The target was an endonuclease/exonuclease/phosphatase family metal-dependent hydrolase from Actinomycetota.

Target sequence: MSWNLWWRFGDWQARRRAILAVLAAAQPDLCGLQEVWADRDANLAEWLAGELGMHWAWGPAGEQQGWHDRIGDPSVDFGVAILSRWPIREPHVAELPDDASRPALSALIDAPHATVPFVTTHLSSMPWHSGRRIRQLTWLAEHAATRSVDAHPPVVTGDFNAMPDSDEIRRFQGVLTEPAYPGLSFIDAWRFADPADPGFTWDRRNPAVAVGPVPSARIDYVHIGLRWHGPGQVRSVRLAGTEPVDGVWPSDHAAVVADLSEA

Starting nanobody, numbered sequentially along the chain: QVQLQESGGGLVQPGGSLRLSCTASESILSLISVGWYRQISGKERELVARIYIISELTDYSDSVKGRFTITRDNTKNTVYLQMNSLKRGDTAVYYCNAVAPKFGRFQQIWGQGTQVTVSS

Predicted structure:
């Protein structure tokens, strides 16, 4: 699963309970979470992991000042996180190229069927950052490959802040255009959905999205390193968090949930 | 297949410096990453430093940041680890590591290791 949790924006205290309800219903084995908050007393990912009986890892942004300024609170940090049903080994936090306010978190997941290389990230968000996102995704492909093991393809999740037809996404996937690396391609899990479903993770049906001028878009992904055989083949894909929970929208993003083969 | 040859290990006093070299049998431009791991006696192998070949970005463990520098010379197919301000806790076997694409997978390639001993 990949899900941007919308940090401390909106009614984040009510949204926290709605987020937990969505996760409890979806019962994911692995989650890449973006826009996760931490303060002196609590981390949202730690709290979710405790409620769900999961392991967790934290990936704080290297530069926090811009985030502190946006909410006027220097005590609240921004980052990404992993939740896992299974033990998390070798967690590693990196800053994305050209944006120290944006982290990537990678780890090795000791699943019963395989060690799973798992990455979650949150790319630079401005429309004119396409060239920056190309550099970020070039590094992300190298990093995912470097963390790879024979037992399972790398799973790369996140808020990529780019649409499927963008230069940065097409180059990263290496299917519709020349990949950044010969022999390095990533499968977009949403390509296995109904062709008529656009998979909007940023959807104007959500009141938090509809107040702005931005059209609905698919900008959140579950990517899997290309392998011809073995575990990690996409069996199904869906959205979660697309409806309010007791009148509360859990986030301004929907989650992407992909079911991967174990053999 | 790419082979890795380390050199430059040895005995050094605390506060001293060493430079490790890792030479690849083929062009490093065909690799995804090249780096250094170390194994302290009785512990698991750990990352020291890595360079990503196309993005040219570097990764360092917290224990070596500001003291160690990874660099490359593409014309010699060689990656260097400059180790400054060495401490007794840096005593380990240092392994060169590379990652290469291999027909729908990735191959981890390891050198044989070189001993670094920091002792007075």
């Amino acid at each position: 699963m990949s899900w941007n949790l919308w940090w401390r924006f909106g009614d984040w205290q009510a949204r926290r309970r709605a987020i937990l309800a969505v996760l409890a219903a979806a019962q994911p084995d692995l989650c890449g979470l973006q826009e996760v908050w931490a303060d002196r007393d609590a981390n949202l990912a730690e709290w979710l992991a405790g409620e769900l009986g999961m392991h967790w890892a934290w990936g704080p942004a290297g530069e926090q000042q811009g985030w502190h300024d946006r909410i006027g609170d220097p005590s609240v940090d921004f980052g990404v996180a992993i939740l896992s049903r299974w033990p998390i080994r070798e967690p590693h936090v990196a800053e994305l190229p050209d944006d120290a306010s944006r982290p990537a978190l990678s780890a090795l997941i000791d699943a019963p069927h395989a060690t799973v290389p798992f990455v979650t990230t949150h790319l630079s968000s401005m429309p004119w950052h396409s060239g920056r996102r190309i550099r970020q995704l070039t590094w992300l492909a190298e990093h995912a490959a470097t963390r790879s093991v024979d037992a399972h393809p790398p799973v790369v999740t996140g808020d990529f802040n780019a649409m499927p037809d963008s230069d940065e996404i097409r180059r990263f996937q290496g299917v519709l255009t020349e990949p950044a690396y010969p022999g390095l391609s990533f499968i977009d899990a949403w390509r296995f959905a109904d062709p008529a479903d656009p998979g909007f993770t940023w959807d104007r049906r959500n009141p938090a999205v509809a107040v702005g001028p931005v059209p609905s878009a698919r900008i959140d992904y579950v990517h899997i390193g290309l392998r011809w055989h073995g575990p990690g083949q996409v069996r199904s894909v869906r959205l979660a968090g697309t409806e309010p929970v007791d009148g509360v929208w859990p986030s301004d993003h929907a989650a992407v949930v992909a079911d991967l083969s174990e053999a | 297949q790419v082979q890795l040859q380390e050199s430059g290990g040895g005995l050094v006093q605390p506060g001293g410096s060493l430079r490790l070299s890792c030479t690849a049998s083929e062009s490093i431009l065909s690799l995804i990453s090249v780096g250094w791991y170390r194994q302290i006696s009785g512990k698991e192998r750990e990352l020291v430093a890595r360079i990503y070949i196309i993005s040219e970005l570097t990764d360092y463990s917290d224990s070596v940041k500001g003291r160690f520098t990874i660099t490359r010379d593409n014309t010699k197919n060689t990656v260097y680890l400059q180790m400054n301000s060495l401490k007794r806790g840096d005593t380990a076997v240092y392994y060169c590591n590379a990652v290469a694409p291999k027909f729908g997978r990735f191959q981890q390639i390891w050198g044989q290791g070189t001993q670094v001993t920091v002792s007075s």

All structures and binding effects described here were computed, and none were measured.

## Candidate 1: Ile32Leu and Ser55Trp

Ile32Leu in the binder's CDR1, paired with Ser55Trp in CDR2, was predicted to be highly unfavorable for binding. No reliable bound pose emerged.

In the starting design, Ile32 rested against Glu142 and Ala145 on a target helix. Ser55 touched target Trp139 and hydrogen-bonded to Glu142 through both backbone and side chain. Tryptophan lacks serine's hydroxyl and may have crowded the helix, though either substitution could have contributed. The starting design remained the incumbent, the best design so far.

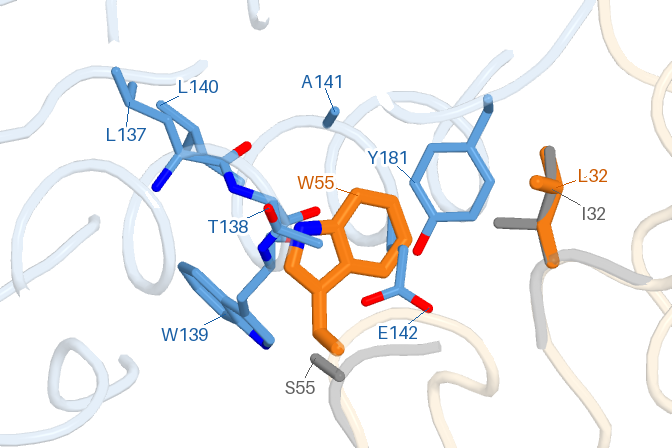
Ile32Leu and Ser55Trp overlaid on the earlier pose, with old side chains gray, new ones orange and target residues, including Trp139 and Glu142, blue. These views use one predicted model apiece and draw its polar contacts as dashes; a bond that most other predictions lack is treated as absent in the text.

## Candidate 2: Ser33Leu and Tyr52Gln

Introducing Ser33Leu in CDR1 and Tyr52Gln in CDR2 brought a steep decline in predicted binding, with no convincing complex.

The incumbent's Tyr52 lay across target Trp139, Glu142, His143 and Thr146 and hydrogen-bonded to His143, while its Ser33 bonded to Thr146. Glutamine can form hydrogen bonds but has no broad ring to lay on a helix, and leucine cannot replace a hydroxyl. The pair was dropped.

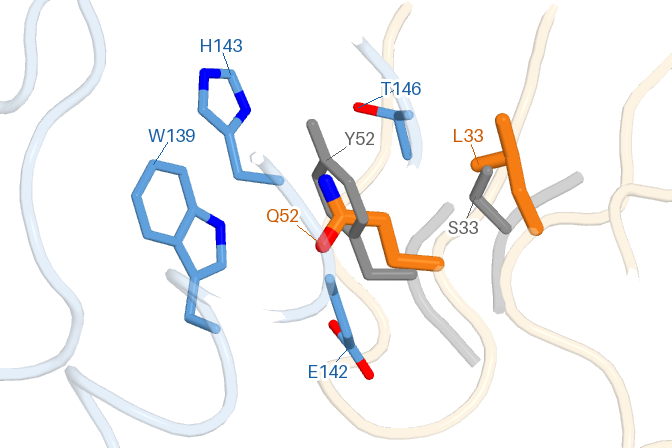
Tyr52Gln and Ser33Leu beside target Trp139, Glu142, His143 and Thr146.

## Candidate 3: Tyr52Leu and Gly104Val

With Tyr52Leu and the CDR3 substitution Gly104Val, the binder was expected to bind far less avidly than the incumbent, and its position on the target was uncertain.

Leucine kept position 52 hydrophobic but gave up the ring and any side-chain bond to target His143. Gly104 had only grazed the target loop at Leu226 and Arg227, although replacing a glycine can also restrict the backbone. The two effects could not be separated.

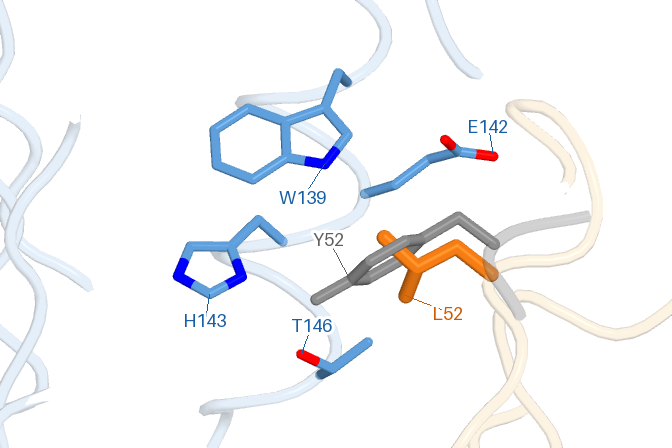
Tyr52Leu with target Trp139, Glu142, His143 and Thr146.

## Candidate 4: Tyr52Ile and Ile54Leu

The CDR2 substitutions Tyr52Ile and Ile54Leu had a marked consequence for modelled complex formation: a large loss, leaving no dependable pose.

Ile54 had leaned on target loop residue Tyr181 and bonded to Glu142 through its backbone. Leucine could in principle do both, so suspicion fell more on replacing the flat tyrosine with a branched isoleucine. Neither substitution was kept.

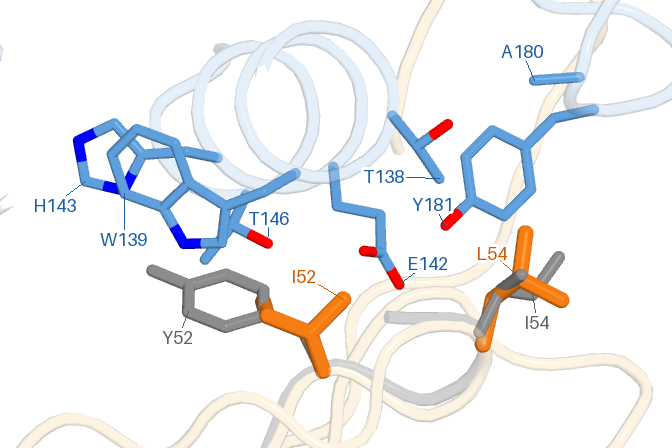
Tyr52Ile and Ile54Leu overlaid on the earlier pose, near target Trp139, Glu142, His143 and Tyr181.

## Candidate 5: Ser33Gln and Gly104Met

The Ser33Gln and Gly104Met variant's computed affinity was far lower than the incumbent's.

Both substitutions put long side chains where very small residues had been, Ser33 at target Thr146 and Gly104 near Leu226 and Arg227. Crowding was a plausible cause, but there was no trustworthy pose in which to check it. The starting design stayed in place.

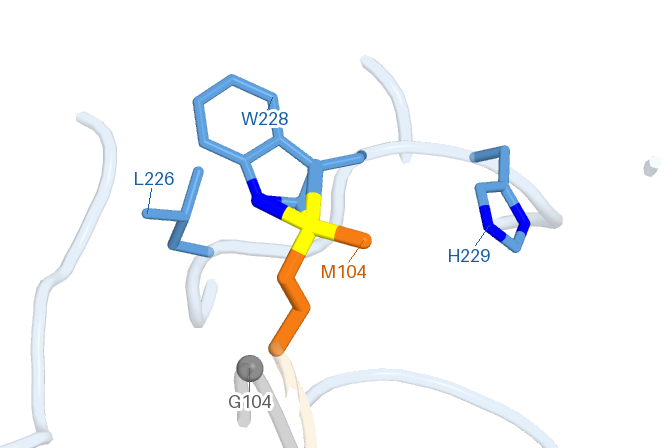
Gly104Met near target Leu226, Trp228 and His229.

## Candidate 6: Phe106Tyr

Phe106Tyr in CDR3 was predicted to be favorable for binding, and this candidate became the incumbent.

Phenylalanine had nestled against target Ala145, Ser148 and Leu184, where the helix meets neighboring loops. Tyrosine kept those contacts and also reached Pro154. Elsewhere, binder Ile54 picked up target Thr138 and binder Val99 picked up Ala145, while Ser33 lost its bond to Thr146. The hydroxyl made no identified hydrogen bond, so the benefit probably came from fuller packing by a slightly longer side chain.

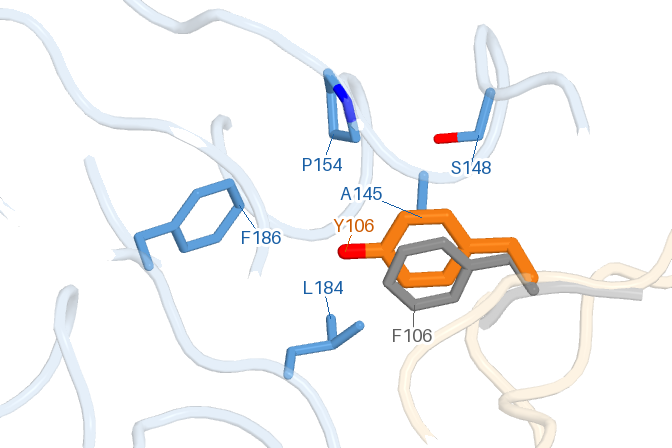
Phe106Tyr among target Ala145, Ser148, Pro154, Leu184 and Phe186.

## Candidate 7: Tyr52Val

Introducing Tyr52Val alone produced a sharp decline in predicted binding, and the binder could no longer be placed with confidence.

This time the loss belonged to position 52. Valine is short and has no hydroxyl, so it presumably could not span the target helix from Trp139 to Thr146 or hold His143 as tyrosine had.

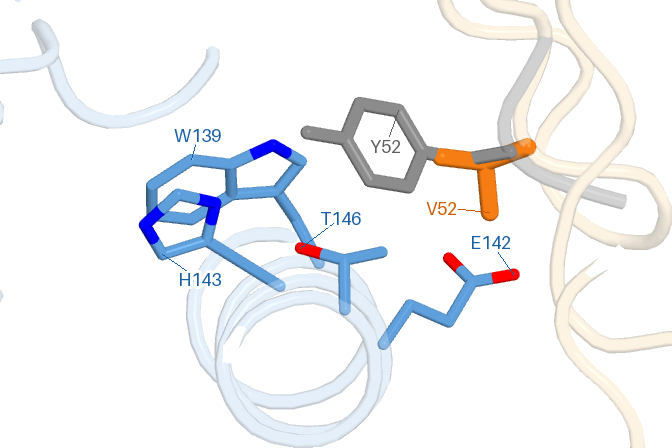
Tyr52Val overlaid on the earlier pose, against target Trp139, Glu142, His143 and Thr146.

## Candidate 8: Leu57Ala

With Leu57Ala in CDR2, the binder was expected to bind much as before, so the incumbent stayed.

Leucine had touched target Pro97 and Trp139, whereas alanine reached only Trp139. Binder Pro101 also lost contact with target Tyr181. In exchange, the binder's Ser55 met Thr138, its Asp59 hydrogen-bonded to His92, and its Arg105 formed a salt bridge with Asp150. Either these shifts balanced out or leucine's extra bulk contributed little.

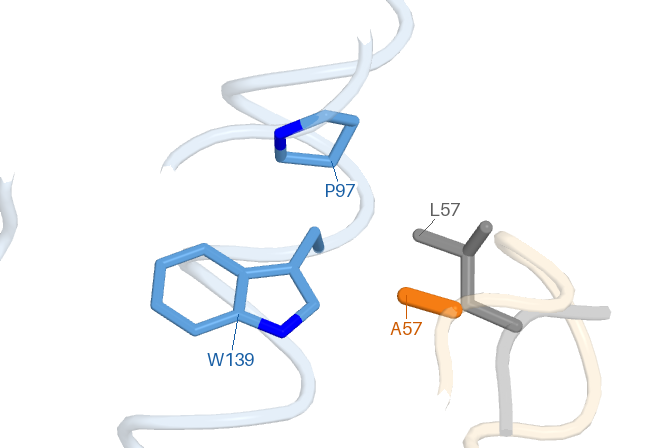
Leu57Ala beside target Pro97 and Trp139.

## Candidate 9: Leu31Phe and Tyr106Phe

For modelled complex formation, Leu31Phe in CDR1 and the reversion Tyr106Phe meant a loss.

Position 31 bonded to target Tyr181 through its backbone with either side chain. Phe106 gave up target Pro154, and binder Val99 lost Ala145. New hydrogen bonds from Ser33 to target Thr146 and from the Gly104 backbone to Arg227 apparently did not compensate. The result agreed with the earlier preference for tyrosine, though Leu31Phe may have played a part.

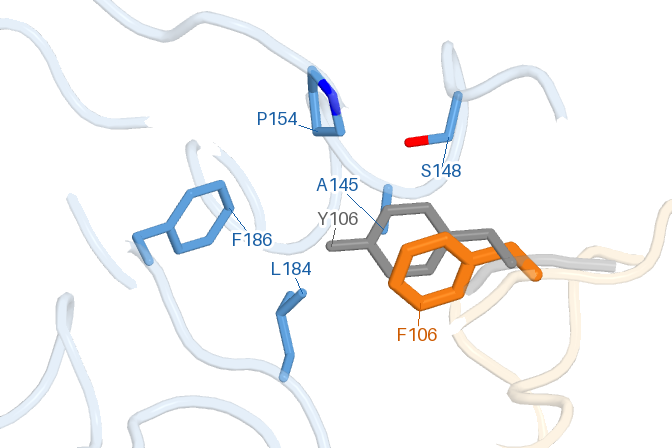
Tyr106Phe with target Ala145, Ser148, Pro154 and Leu184.

## Candidate 10: Arg50His and Tyr106Trp

The variant carrying Arg50His in CDR2 and Tyr106Trp had lower predicted affinity than the incumbent.

Histidine touched target Thr146, as arginine had. Tryptophan retained target Ala145, Pro154 and Leu184 but traded Ser148 for Gly225. Binder Ser33 and Asp59 also gained hydrogen bonds, to Thr146 and His92 respectively. These contacts did not readily explain the decline, which could have come from either substitution. Tyr106 and Arg50 stayed.

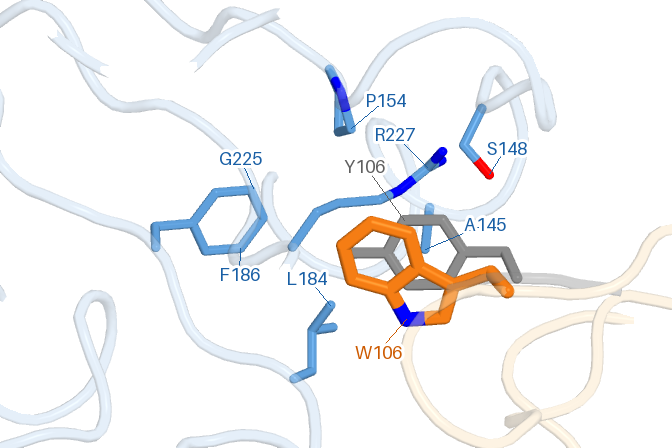
Tyr106Trp among target Ala145, Ser148, Pro154, Leu184 and Gly225.

## Candidate 11: Ser30Gly and Tyr52His

Ser30Gly in CDR1, together with Tyr52His, was computed to be strongly unfavorable for binding and yielded no credible pose.

Ser30 had bonded to target Tyr181 through its backbone, which glycine could also do, albeit with more flexibility. Histidine is aromatic and polar, but its smaller ring may not have matched tyrosine's reach along the target helix. A looser CDR1 could not be ruled out either.

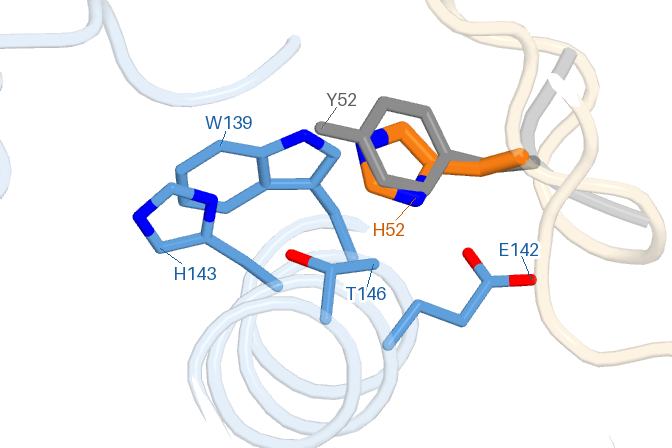
Tyr52His next to target Trp139, Glu142, His143 and Thr146.

## Candidate 12: Tyr52Asn and Gly104Tyr

Introducing Tyr52Asn and Gly104Tyr led to a large drop in predicted binding, with the complex left poorly defined.

Asparagine offered the target helix much less surface than tyrosine, while position 104 gained a bulky ring where glycine had just brushed target Leu226 and Arg227. Losing Tyr52 may have been enough to explain the drop, so little could be concluded about Tyr104.

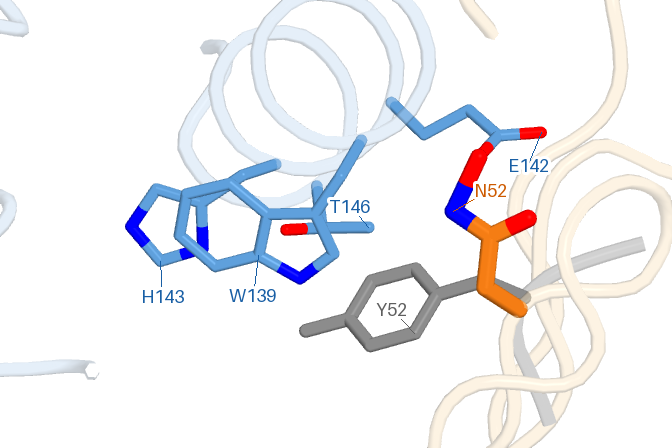
Tyr52Asn facing target Trp139, Glu142, His143 and Thr146.

## Candidate 13: Ile54Lys and Gly104Asp

With Ile54Lys and Gly104Asp, the binder was expected to bind more avidly, and both substitutions entered the incumbent.

Lys54 kept the backbone bond to target Glu142 and the contact with Tyr181. It left Thr138 but lay against Ala180 and hydrogen-bonded to that residue's backbone, a natural role for a long chain with an amine tip.

Asp104 turned a glancing approach into close contact with target Arg227 and Trp228. Its backbone bonded to Arg227 and its side chain to the backbone of Trp228. Binder Phe103 also met Trp228, while Tyr106 lost Pro154. Both new residues engaged target loops, so neither could take sole credit.

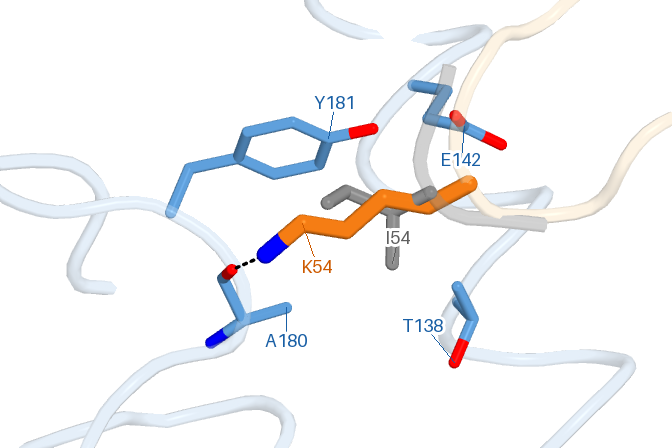
Ile54Lys near target Thr138, Glu142, Ala180 and Tyr181.

## Candidate 14: Asp104Asn

The consequence of Asp104Asn for modelled complex formation was a large loss, and aspartate was retained.

Asparagine only skimmed target Gly183, Leu184, Leu226, Arg227 and Trp228, and the hydrogen bonds to the last two disappeared. Because the side chains are nearly the same size, chemistry was the likely cause. A charged carboxylate accepts a hydrogen bond from a backbone NH more strongly than a neutral amide does, and it may also have suited the positive Arg227.

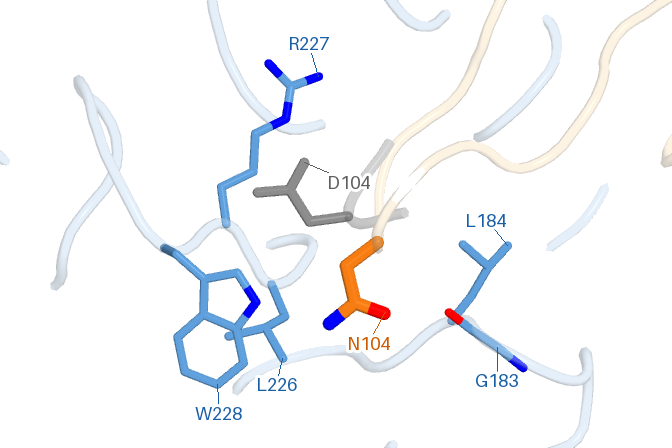
Asp104Asn with target Gly183, Leu184, Leu226, Arg227 and Trp228.

## Candidate 15: Ile32Leu

Compared with the incumbent, the Ile32Leu variant had lower computed affinity and was set aside.

Isoleucine had fitted against target Glu142, Ala145 and Tyr181. Leucine kept the latter two but exchanged Glu142 for Leu184. These isomers differ only in where they branch, which suggested that shape mattered here as well as hydrophobicity.

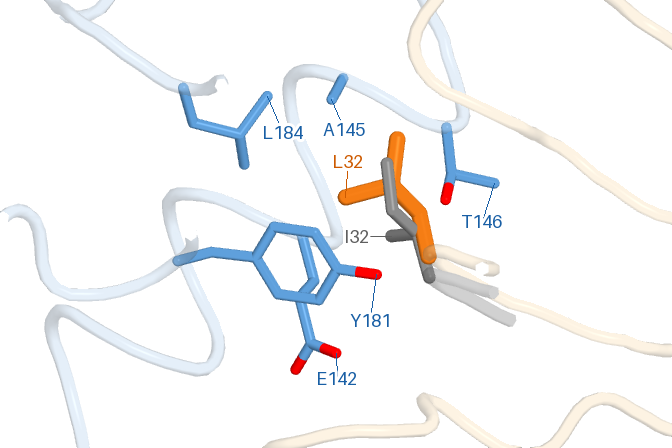
Ile32Leu among target Glu142, Ala145, Tyr181 and Leu184.

## Candidate 16: Leu57Ala and Gln108Arg

Leu57Ala combined with Gln108Arg in CDR3 was predicted to favor binding, and both were carried forward.

Gln108 had been making only faint contact with target Ala145 and Thr146. Arginine hydrogen-bonded to the backbones of Thr146 and Ser148 near the helix's end, where exposed carbonyls typically welcome a positively charged donor. Ala57 again kept target Trp139 and lost Pro97. Since Leu57Ala alone had been roughly neutral, arginine was the likelier source of the gain, although that test used an earlier incumbent.

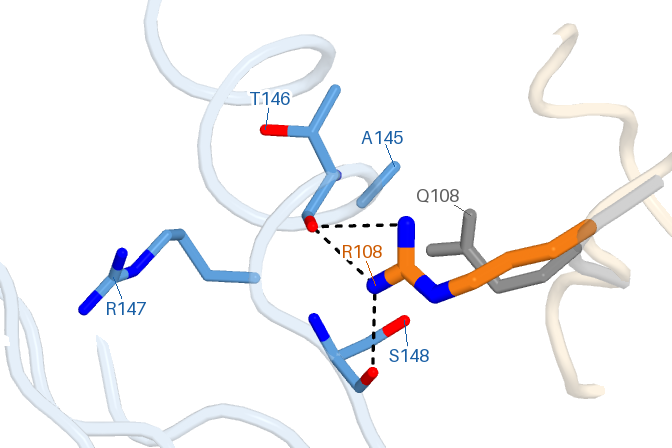
Gln108Arg beside target Ala145, Thr146, Arg147 and Ser148.

## Candidate 17: Tyr52Leu and Pro101Val

Introducing Tyr52Leu with the CDR3 substitution Pro101Val gave a decline in predicted binding, so the incumbent held.

Unlike the earlier Tyr52 variants, this one retained an interpretable pose. Leu52 still touched target Trp139 and Glu142 but lost Thr146 and His143, including the hydrogen bond. Val101 added target Tyr181 and Gly183 to proline's contact with Leu184. Binder Tyr106 regained Pro154, while Val99 lost Thr146. Reduced coverage of the helix may have outweighed the added loop contacts, though losing proline's rigidity could also have mattered.

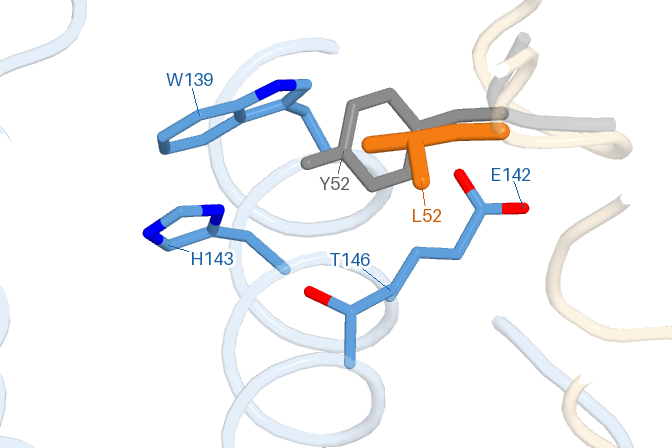
Tyr52Leu against target Trp139, Glu142, His143 and Thr146.

## What this target wants from a binder

The best design was candidate 16, carrying Ile54Lys, Leu57Ala, Gly104Asp, Phe106Tyr and Gln108Arg. It was predicted to bind far better than the starting nanobody, with a confidently modelled interface.

Final sequence: QVQLQESGGGLVQPGGSLRLSCTASESILSLISVGWYRQISGKERELVARIYIKSEATDYSDSVKGRFTITRDNTKNTVYLQMNSLKRGDTAVYYCNAVAPKFDRYQRIWGQGTQVTVSS

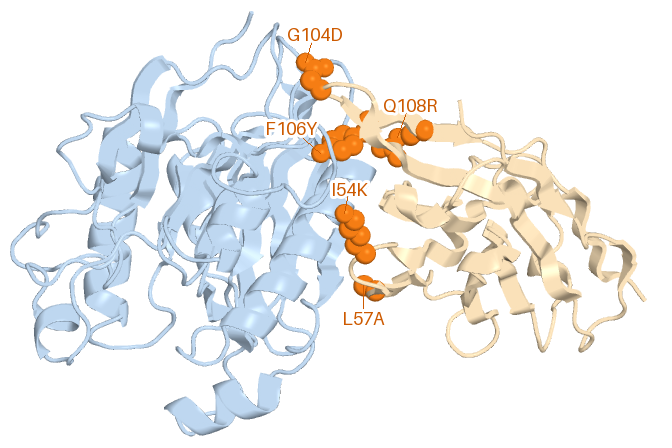
The whole final complex, with the target pale blue, the binder pale orange and the side chains that differ from the start as orange spheres.

Along the target helix, the predictions favored tyrosine at binder position 52, whose ring covered the surface while its hydroxyl could bond to His143. They preferred isoleucine to leucine at 32, and tyrosine to phenylalanine at 106. The best design also preserved the hydrogen bonds to target Glu142 from the backbone of binder residues 53 to 55 and the Ser55 side chain. Alanine sufficed at 57.

Around that core, the predictions favored charged side chains able to bond to the target's backbone. The clearest case was aspartate at 104, facing target Arg227 and Trp228. Lysine at 54 reached Ala180, and arginine at 108 reached Thr146 and Ser148, though each was tested only as part of a pair.

The predictions argued most firmly against replacing Tyr52 or swapping Asp104 for its neutral amide. Larger residues at 33 and 55 and tryptophan at 106 also appeared in weaker candidates, but always alongside another substitution, so those warnings remained tentative.